The binder covers a helical surface of a DUF2059 domain-containing protein from Chitinophaga. This surface offers a hydrophobic patch, bordered by polar side chains and several positive charges. The starting design is a minibinder of 63 residues.

Target sequence: MKKILFFFAFFLGVHAVQAQASKAPLQDLSGVTTSIMSKLSAKLGLTEVQQPKLTTLVTNFLTQKEQILPLQDTNPTAYTKKLASMQHGLFGAFKRILQADQYTALEALKPPANDVTNVLSKLFY

Starting binder: MITEEKIFEILLKDFREDKAAVISLDKNGEELIELFFPLSDNEEEAREEIRERAEKIFKKYNQ

In silico complex, binder last:
């Protein structure tokens, strides 16, 4: 067992071990953002103009995703709807910022749904 | 020139449509882009979140 106890997670301190990796990585949100941006920058060839814009979007998205994570257990229908809307907004904004070939490359980076080792799963799932 | 009230109206409209808001503002030729979706489903509570976020976006735009 454990607790994810920062903003919201300590309200939900009970998890199955396997579910914990997908539900509550609250201790390292800043590190996760950095890892995502390092991978996206390298894989997509982000310009100096694109990097801060994507960093803002990823930060906004992960922060808000952390806030809704508890709904995954308590109201999964609401969670799915909110996540889908947030992802639609995120990827729409990526498409505006990225060149067409960069966006195609981004879509190709989508991990398999069960890949808990790929940091990009936090954007796609 | 965008106002805080206008930002608030955009965020509120997107909330009522059940959409995450994507705000794109031009600041001296640089695009400032923000993604936001309120945590609360209750409109009265969401309006407080929306007001706070609109203020932050406006301040960032006017720095």
């Amino acid at each position: 067992m454990k607790k994810i106890l920062f903003f919201f997670a300590f309200f939900l301190g009970v998890h199955a071990v396997q579910a914990q990796a997908s539900k509550a990585p609250l201790q390292d949100l800043s590190g996760v953002t950095t890892s995502i941006m390092s991978k996206l920058s390298a894989k997509l060839g982000l310009t100096e103009v694109q990097q801060p814009k994507l960093t803002t979007l990823v930060t906004n998205f992960l922060t808000q995703k952390e806030q809704i994570l508890p709904l995954q257990d308590t109201n999964p229908t609401a969670y799915t709807k909110k996540l889908a809307s947030m992802q639609h907004g995120l990827f729409g904004a990526f498409k505006r910022i990225l060149q067409a070939d960069q966006y195609t490359a981004l879509e190709a980076l989508k991990p398999p749904a069960n890949d808990v080792t790929n940091v990009l799963s936090k954007l796609f799932y | 020139m965008i106002t805080e009230e206008k930002i608030f109206e955009i965020l509120l409209k997107d909330f009522r449509e059940d959409k995450a808001a994507v705000i794109s503002l031009d600041k001296n030729g640089e695009e400032l882009i923000e993604l936001f979706f309120p945590l609360s489903d209750n409109e009265e509570e969401a309006r407080e979140e929306i007001r706070e976020r609109a203020e932050k976006i406006f301040k960032k735009y006017n720095q």

All structures and binding effects here are computed predictions, not experimental measurements.

Initially, the binder's V22, on strand 1, rests against target G89 and A93. Strand 2 lays I33 and L35 on the hydrophobic patch, and the following loop reaches target Q64 and K82. Each round makes one or more swaps in the incumbent, the best design so far. Residues belong to the binder unless marked as the target's.

## Round 1: K19G

Evaluate K19G: is the predicted binder better, worse or equivalent?

Result: Much worse. Loop residue K19 only grazes target S85, yet with glycine the binder has no reliable placement. So faint a contact does not explain the loss, though glycine may loosen the loop.

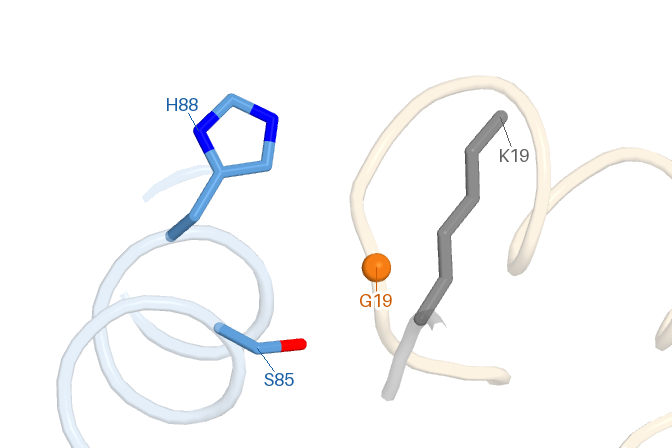
K19G near target S85 and H88, with the old side chain gray, the new one orange and target residues blue. These views use one predicted model apiece and draw its polar contacts as dashes; the text counts only contacts that most of the models share.

## Round 2: F37Q/L39I/F58L

Does F37Q/L39I/F58L leave predicted binding intact?

Result: Yes, and it improves it. In the loop, F37 lay against target K82, S85 and M86. Glutamine trades that packing for a hydrogen bond to target S85 and keeps the backbone bond to target Q64. I39 holds on to target Q67 and K82 but loses I68, while F36 now leans on target Q64. Position 58, in helix 2, makes no lasting contact either way.

This round cannot divide the credit, and all three swaps enter the incumbent.

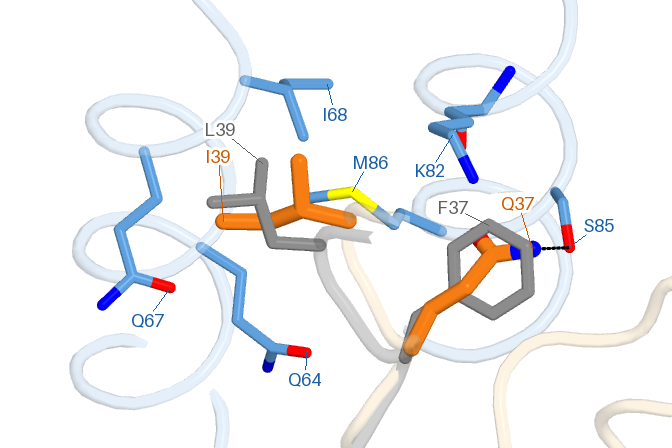
F37Q and L39I with target Q64, Q67, I68, K82, S85 and M86.

## Round 3: D18G

Is the computed effect of D18G on affinity positive, negative or null?

Result: Positive. Loop residue D18 gives up its packing and salt bridge with target K81, and glycine merely brushes target S85. L35 also loses a backbone bond to target Q64. These losses do not explain a gain, but glycine may allow a more comfortable turn. D18G is kept.

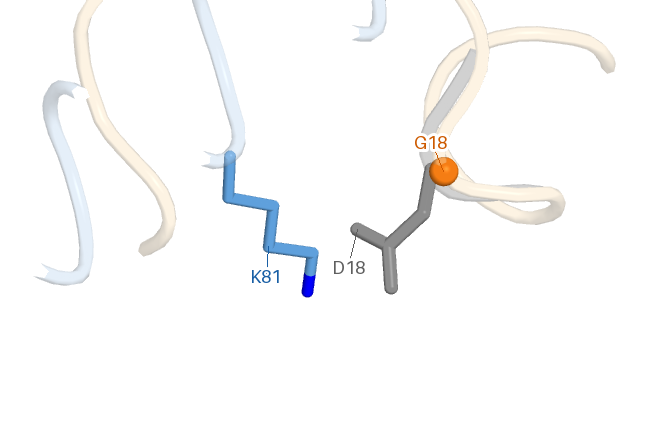
D18G beside target K81.

## Round 4: I33Y/L35G/I39L

Suppose I33Y/L35G/I39L is introduced. What happens to binding?

Result: Predicted binding falls sharply, and no dependable complex emerges. In the incumbent, I33 touches target K53, L57 and I97, while L35 covers target F61, G89 and L90. Tyrosine may crowd the first site and glycine empty the second, but neither effect is separated from restoring leucine at 39.

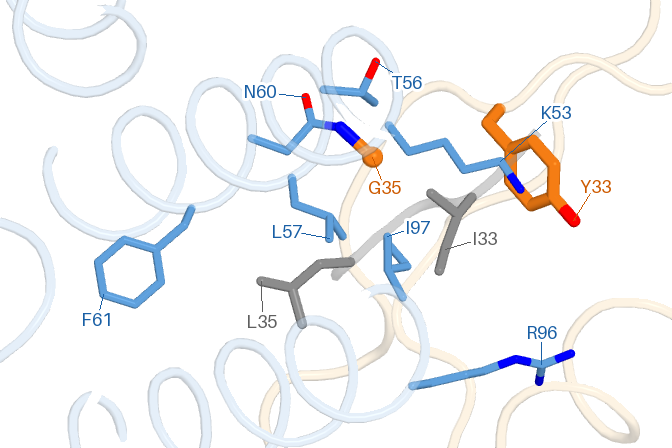
I33Y and L35G with target K53, L57, N60, F61 and I97.

## Round 5: V22H/L35I/Q37T

Is V22H/L35I/Q37T expected to give a better, worse or equivalent binder?

Result: A far worse one, which sits differently on the target. H22 loses valine's hold on target G89 and A93, T37 lacks glutamine's hydrogen bonds, and I33 leaves target K53 and L57. I35 still packs widely, so one well-surrounded side chain does not seem enough. No single swap can be blamed.

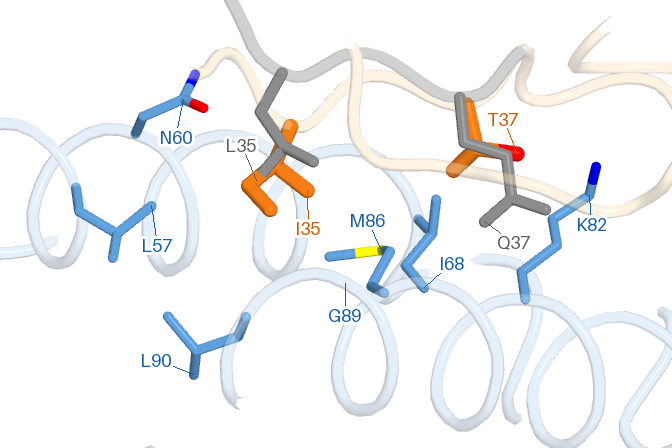
L35I and Q37T among target L57, N60, M86, G89 and L90, with the old binder laid onto the new pose.

## Round 6: D26E

Does modelled binding survive D26E?

Result: Yes, and it improves. This strand 1 side chain grows by a methylene and keeps its charge. Neither version steadily touches the target, and F36 loses its packing on target Q64, so the contacts leave the gain unexplained. D26E joins the incumbent.

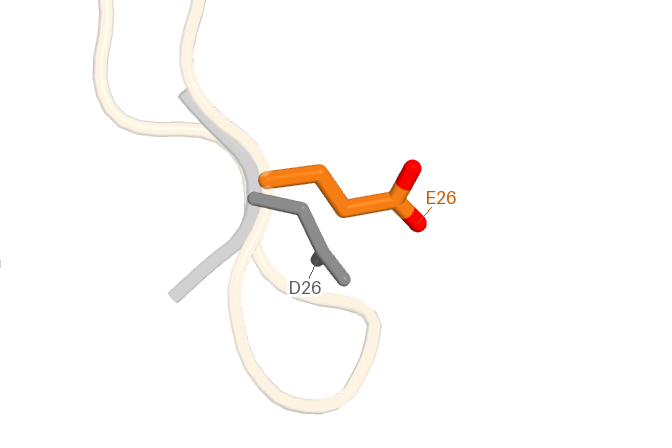
D26E, with no target residue close enough to draw.

## Round 7: V22L

Is the predicted effect of V22L on affinity positive, negative or null?

Result: Strongly negative. Valine meets target G89 and A93, whereas leucine keeps only A93 and the binder shifts. Such small target residues let a strand approach closely, so a larger side chain probably does not fit. The earlier histidine is consistent with this.

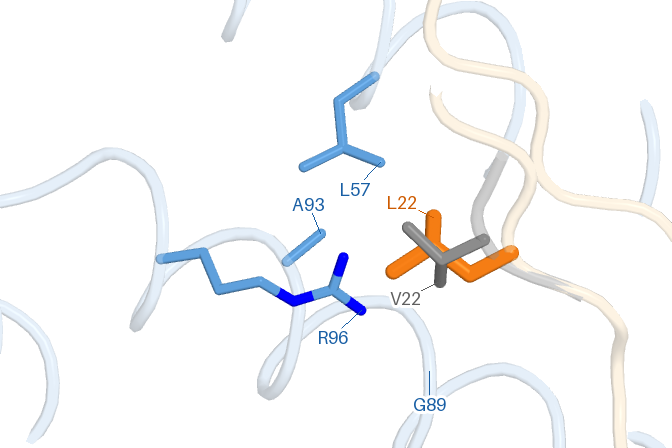
V22L with target L57, G89, A93 and R96.

## Round 8: A20T

What happens to binding if A20T goes in?

Result: Computed binding decreases. Loop residue A20 bonds through its backbone to target S85 and nestles against target M86. Threonine keeps both contacts and adds hydrogen bonds to those residues, but L35 comes away from target F61 and G89. The new polar contacts may cost more valuable hydrophobic packing.

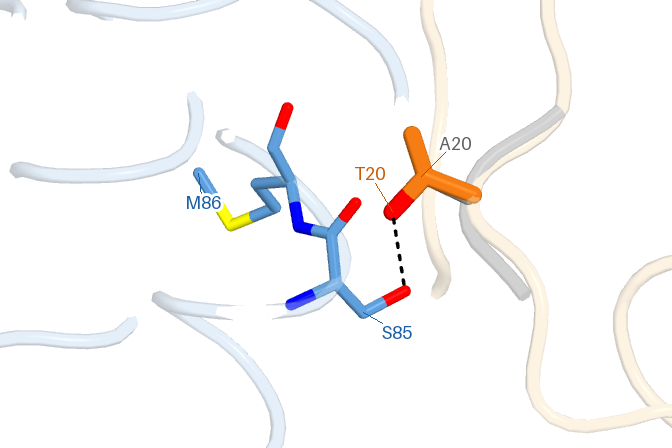
A20T beside target S85 and M86.

## Round 9: E34T

Evaluate E34T: better, worse or equivalent in the prediction?

Result: Much worse. On strand 2, E34 only skims target T56, L57 and N60. Threonine gains a hydrogen bond to target N60, but V22 parts from target A93 and L35 from target F61. Again, a new bond seems poor compensation for disturbed packing.

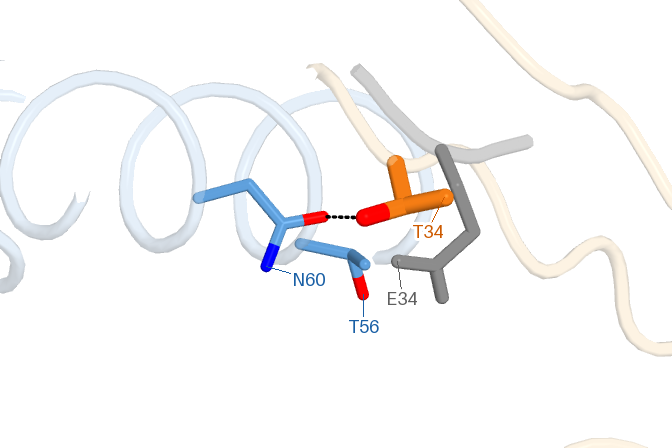
E34T beside target T56 and N60.

## Round 10: I33A

Does I33A leave binding intact?

Result: No, predicted binding is severely impaired. Isoleucine spans target K53, L57 and I97, while alanine reaches only L57. E31 also loses its salt bridge to target K53. New contacts from L32 to target P52 and K53 apparently cannot replace the missing hydrophobic bulk.

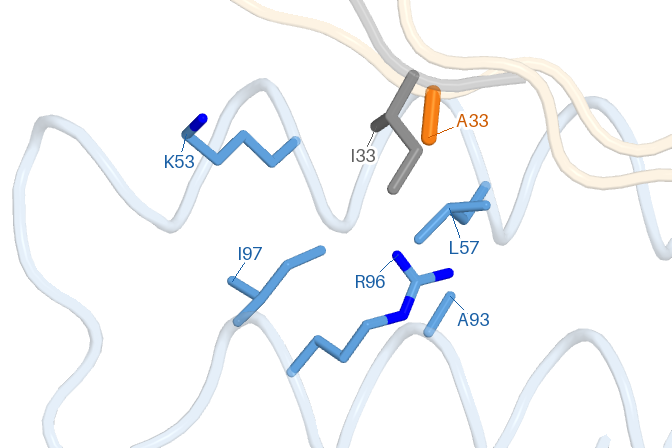
I33A with target K53, L57, A93, R96 and I97.

## Round 11: E34G

Is the modelled effect of E34G on affinity positive, negative or null?

Result: Negative. The faint contacts with target L57 and N60 remain, that with T56 goes, and I39 leaves target I68. Since threonine also does worse despite suiting strands, glutamate's charge may matter near this lysine-rich surface. The contacts alone do not settle it.

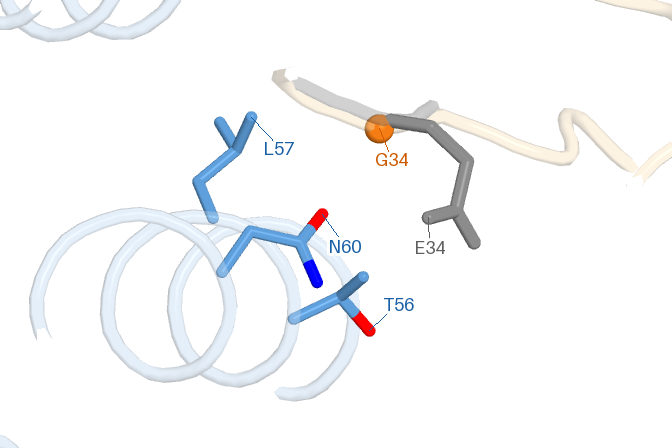
E34G near target T56, L57 and N60.

## Round 12: A20R

Suppose A20R is introduced. How does binding respond?

Result: Expected binding drops steeply, leaving no trustworthy bound arrangement. Alanine sits directly against target S85 and M86, where there is probably too little room for a long, charged side chain.

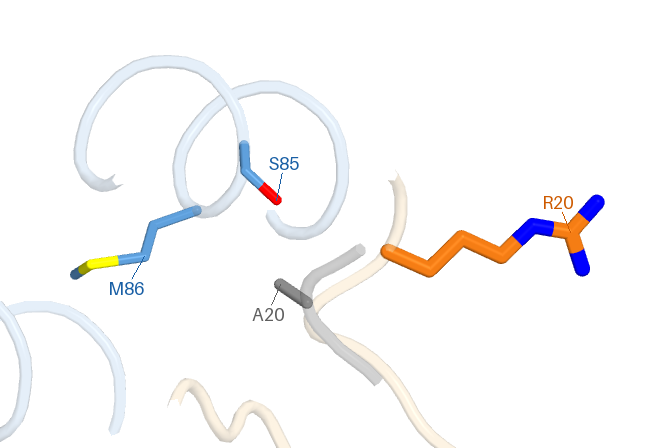
A20R beside target S85 and M86.

## Round 13: E55R

Does E55R make a better, worse or equivalent binder?

Result: About equivalent, by prediction. Neither side chain at this helix 2 position has a lasting target contact, which may be why reversing the charge is tolerated. I39 loses its touch on target I68, suggesting that contact matters little. The incumbent keeps E55.

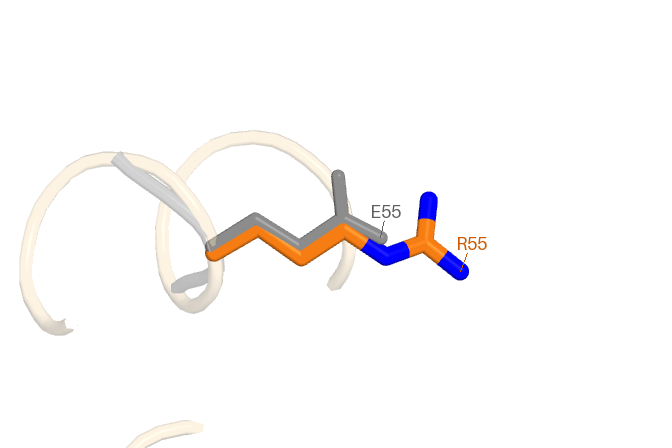
E55R, with no target residue near enough to show.

## Round 14: F36P

Does predicted binding withstand F36P?

Result: No, it suffers badly, and the binder cannot be placed with confidence. F36, on strand 2, has only a glancing contact with target Q64, but its neighbours make backbone bonds to target N60 and Q64. Proline lacks an amide hydrogen and restricts the backbone, so it may distort this stretch.

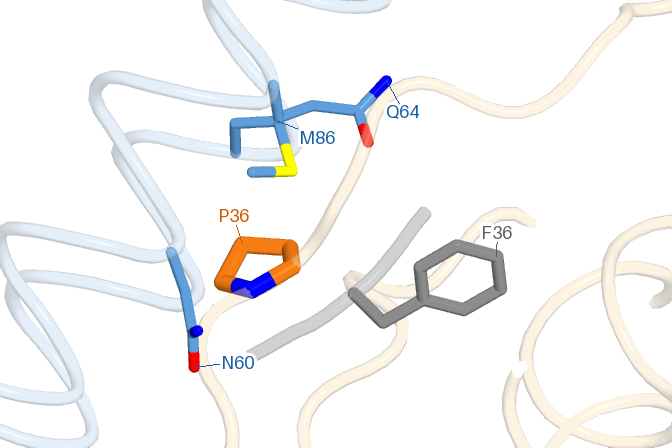
F36P near target N60, Q64 and M86, with the variant laid onto the earlier design's pose.

## Round 15: P38S

Is the effect of P38S on computed affinity positive, negative or null?

Result: Heavily negative, with no convincing complex. P38 bonds to target K82 through its backbone, as serine could in principle. Proline's ring probably holds the loop in the shape that this bond needs.

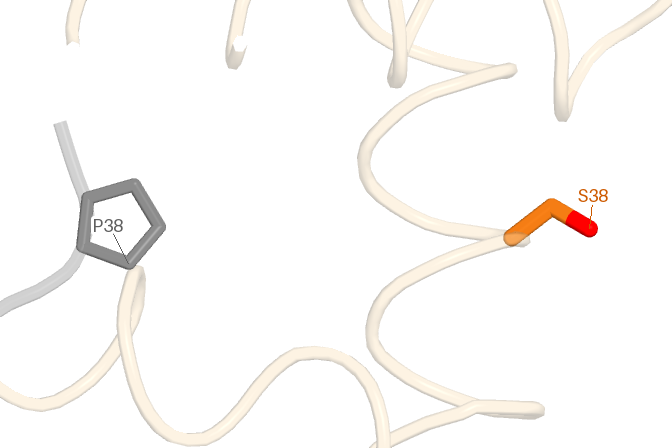
P38S laid onto the earlier design's pose, with no target residue close enough to draw.

## Round 16: A20G

What becomes of binding with A20G?

Result: Predicted binding decreases greatly, and the binder's position becomes uncertain. Glycine removes the methyl group lying against target M86 and may loosen the backbone that bonds to target S85. Taken with threonine and arginine, this suggests a site sized for alanine.

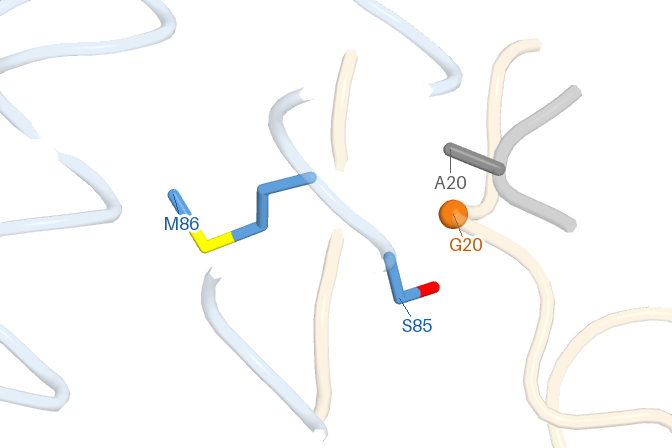
A20G beside target S85 and M86.

## Round 17: Q37F

Evaluate Q37F: is the modelled binder better, worse or equivalent?

Result: Far worse. Restoring phenylalanine keeps the backbone bond to target Q64 and brings packing on target K82 and M86, but forfeits the hydrogen bond to target S85. This isolates one swap from round 2 and favors glutamine in the present background, plausibly because its amide suits this polar border.

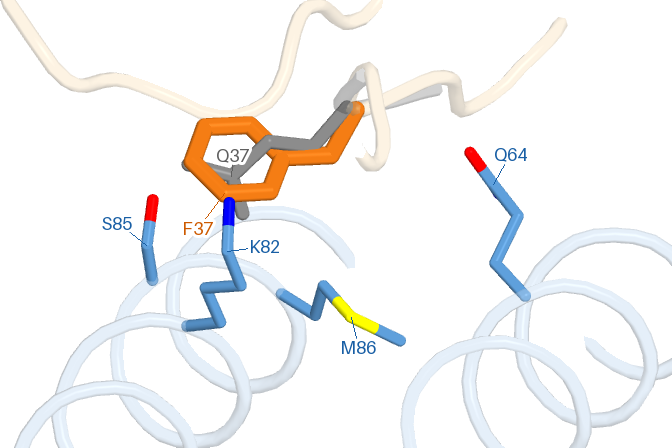
Q37F with target Q64, K82, S85 and M86.

## Round 18: L35N/F36Q/Q37Y

Suppose L35N/F36Q/Q37Y goes in. What happens to binding?

Result: Computed binding falls a long way, with no reliable pose. Asparagine puts a polar group where leucine covers target F61, M86, G89 and L90, tyrosine replaces the amide bonded to target S85, and position 36 loses its ring. Any of these could contribute.

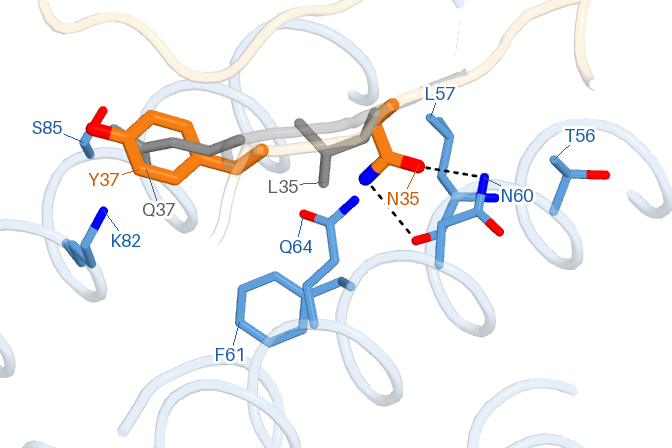
L35N and Q37Y with target L57, N60, F61, Q64, K82 and S85.

## What this target wants

The best design is the incumbent from round 6, carrying D18G/D26E/F37Q/L39I/F58L. It is predicted to bind far better than the start, with a confidently modelled interface.

Final binder: MITEEKIFEILLKDFREGKAAVISLEKNGEELIELFQPISDNEEEAREEIRERAEKILKKYNQ

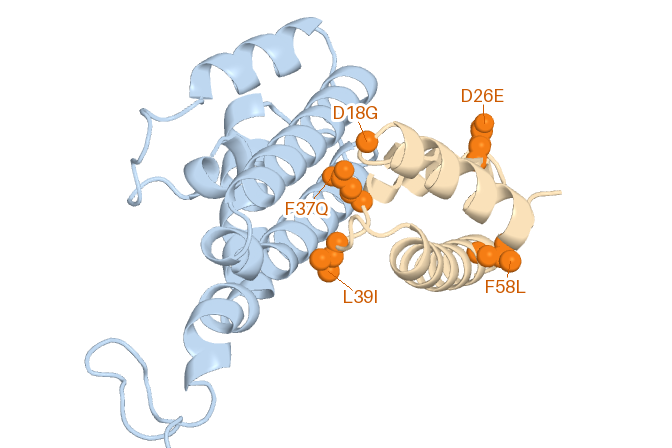
The final complex, with the target pale blue, the binder pale orange and side chains that differ from the start as orange spheres.

The predictions favor a closely fitted hydrophobic centre: valine at 22 against target G89 and A93, isoleucine at 33 against target K53, L57 and I97, and alanine at 20 against target M86. Leucine at 35 covers target F61, M86, G89 and L90, although it is only ever swapped alongside other residues.

Around that centre, they favor glutamine at 37, bonded to target S85, and proline at 38, within a run of backbone bonds to target N60, Q64 and K82. Acidic side chains flank the site, with E31 pairing with target K53 and R96, and D41 with target K82, though neither is tested. Glycine at 18 and glutamate at 26 and 34 are preferred for less clear reasons.

The predictions argue against enlarging 20 or 22, trimming 20 or 33, and returning phenylalanine to 37. They also discourage glycine at 19, proline at 36, and extra hydrogen bonds that come at the expense of the central packing.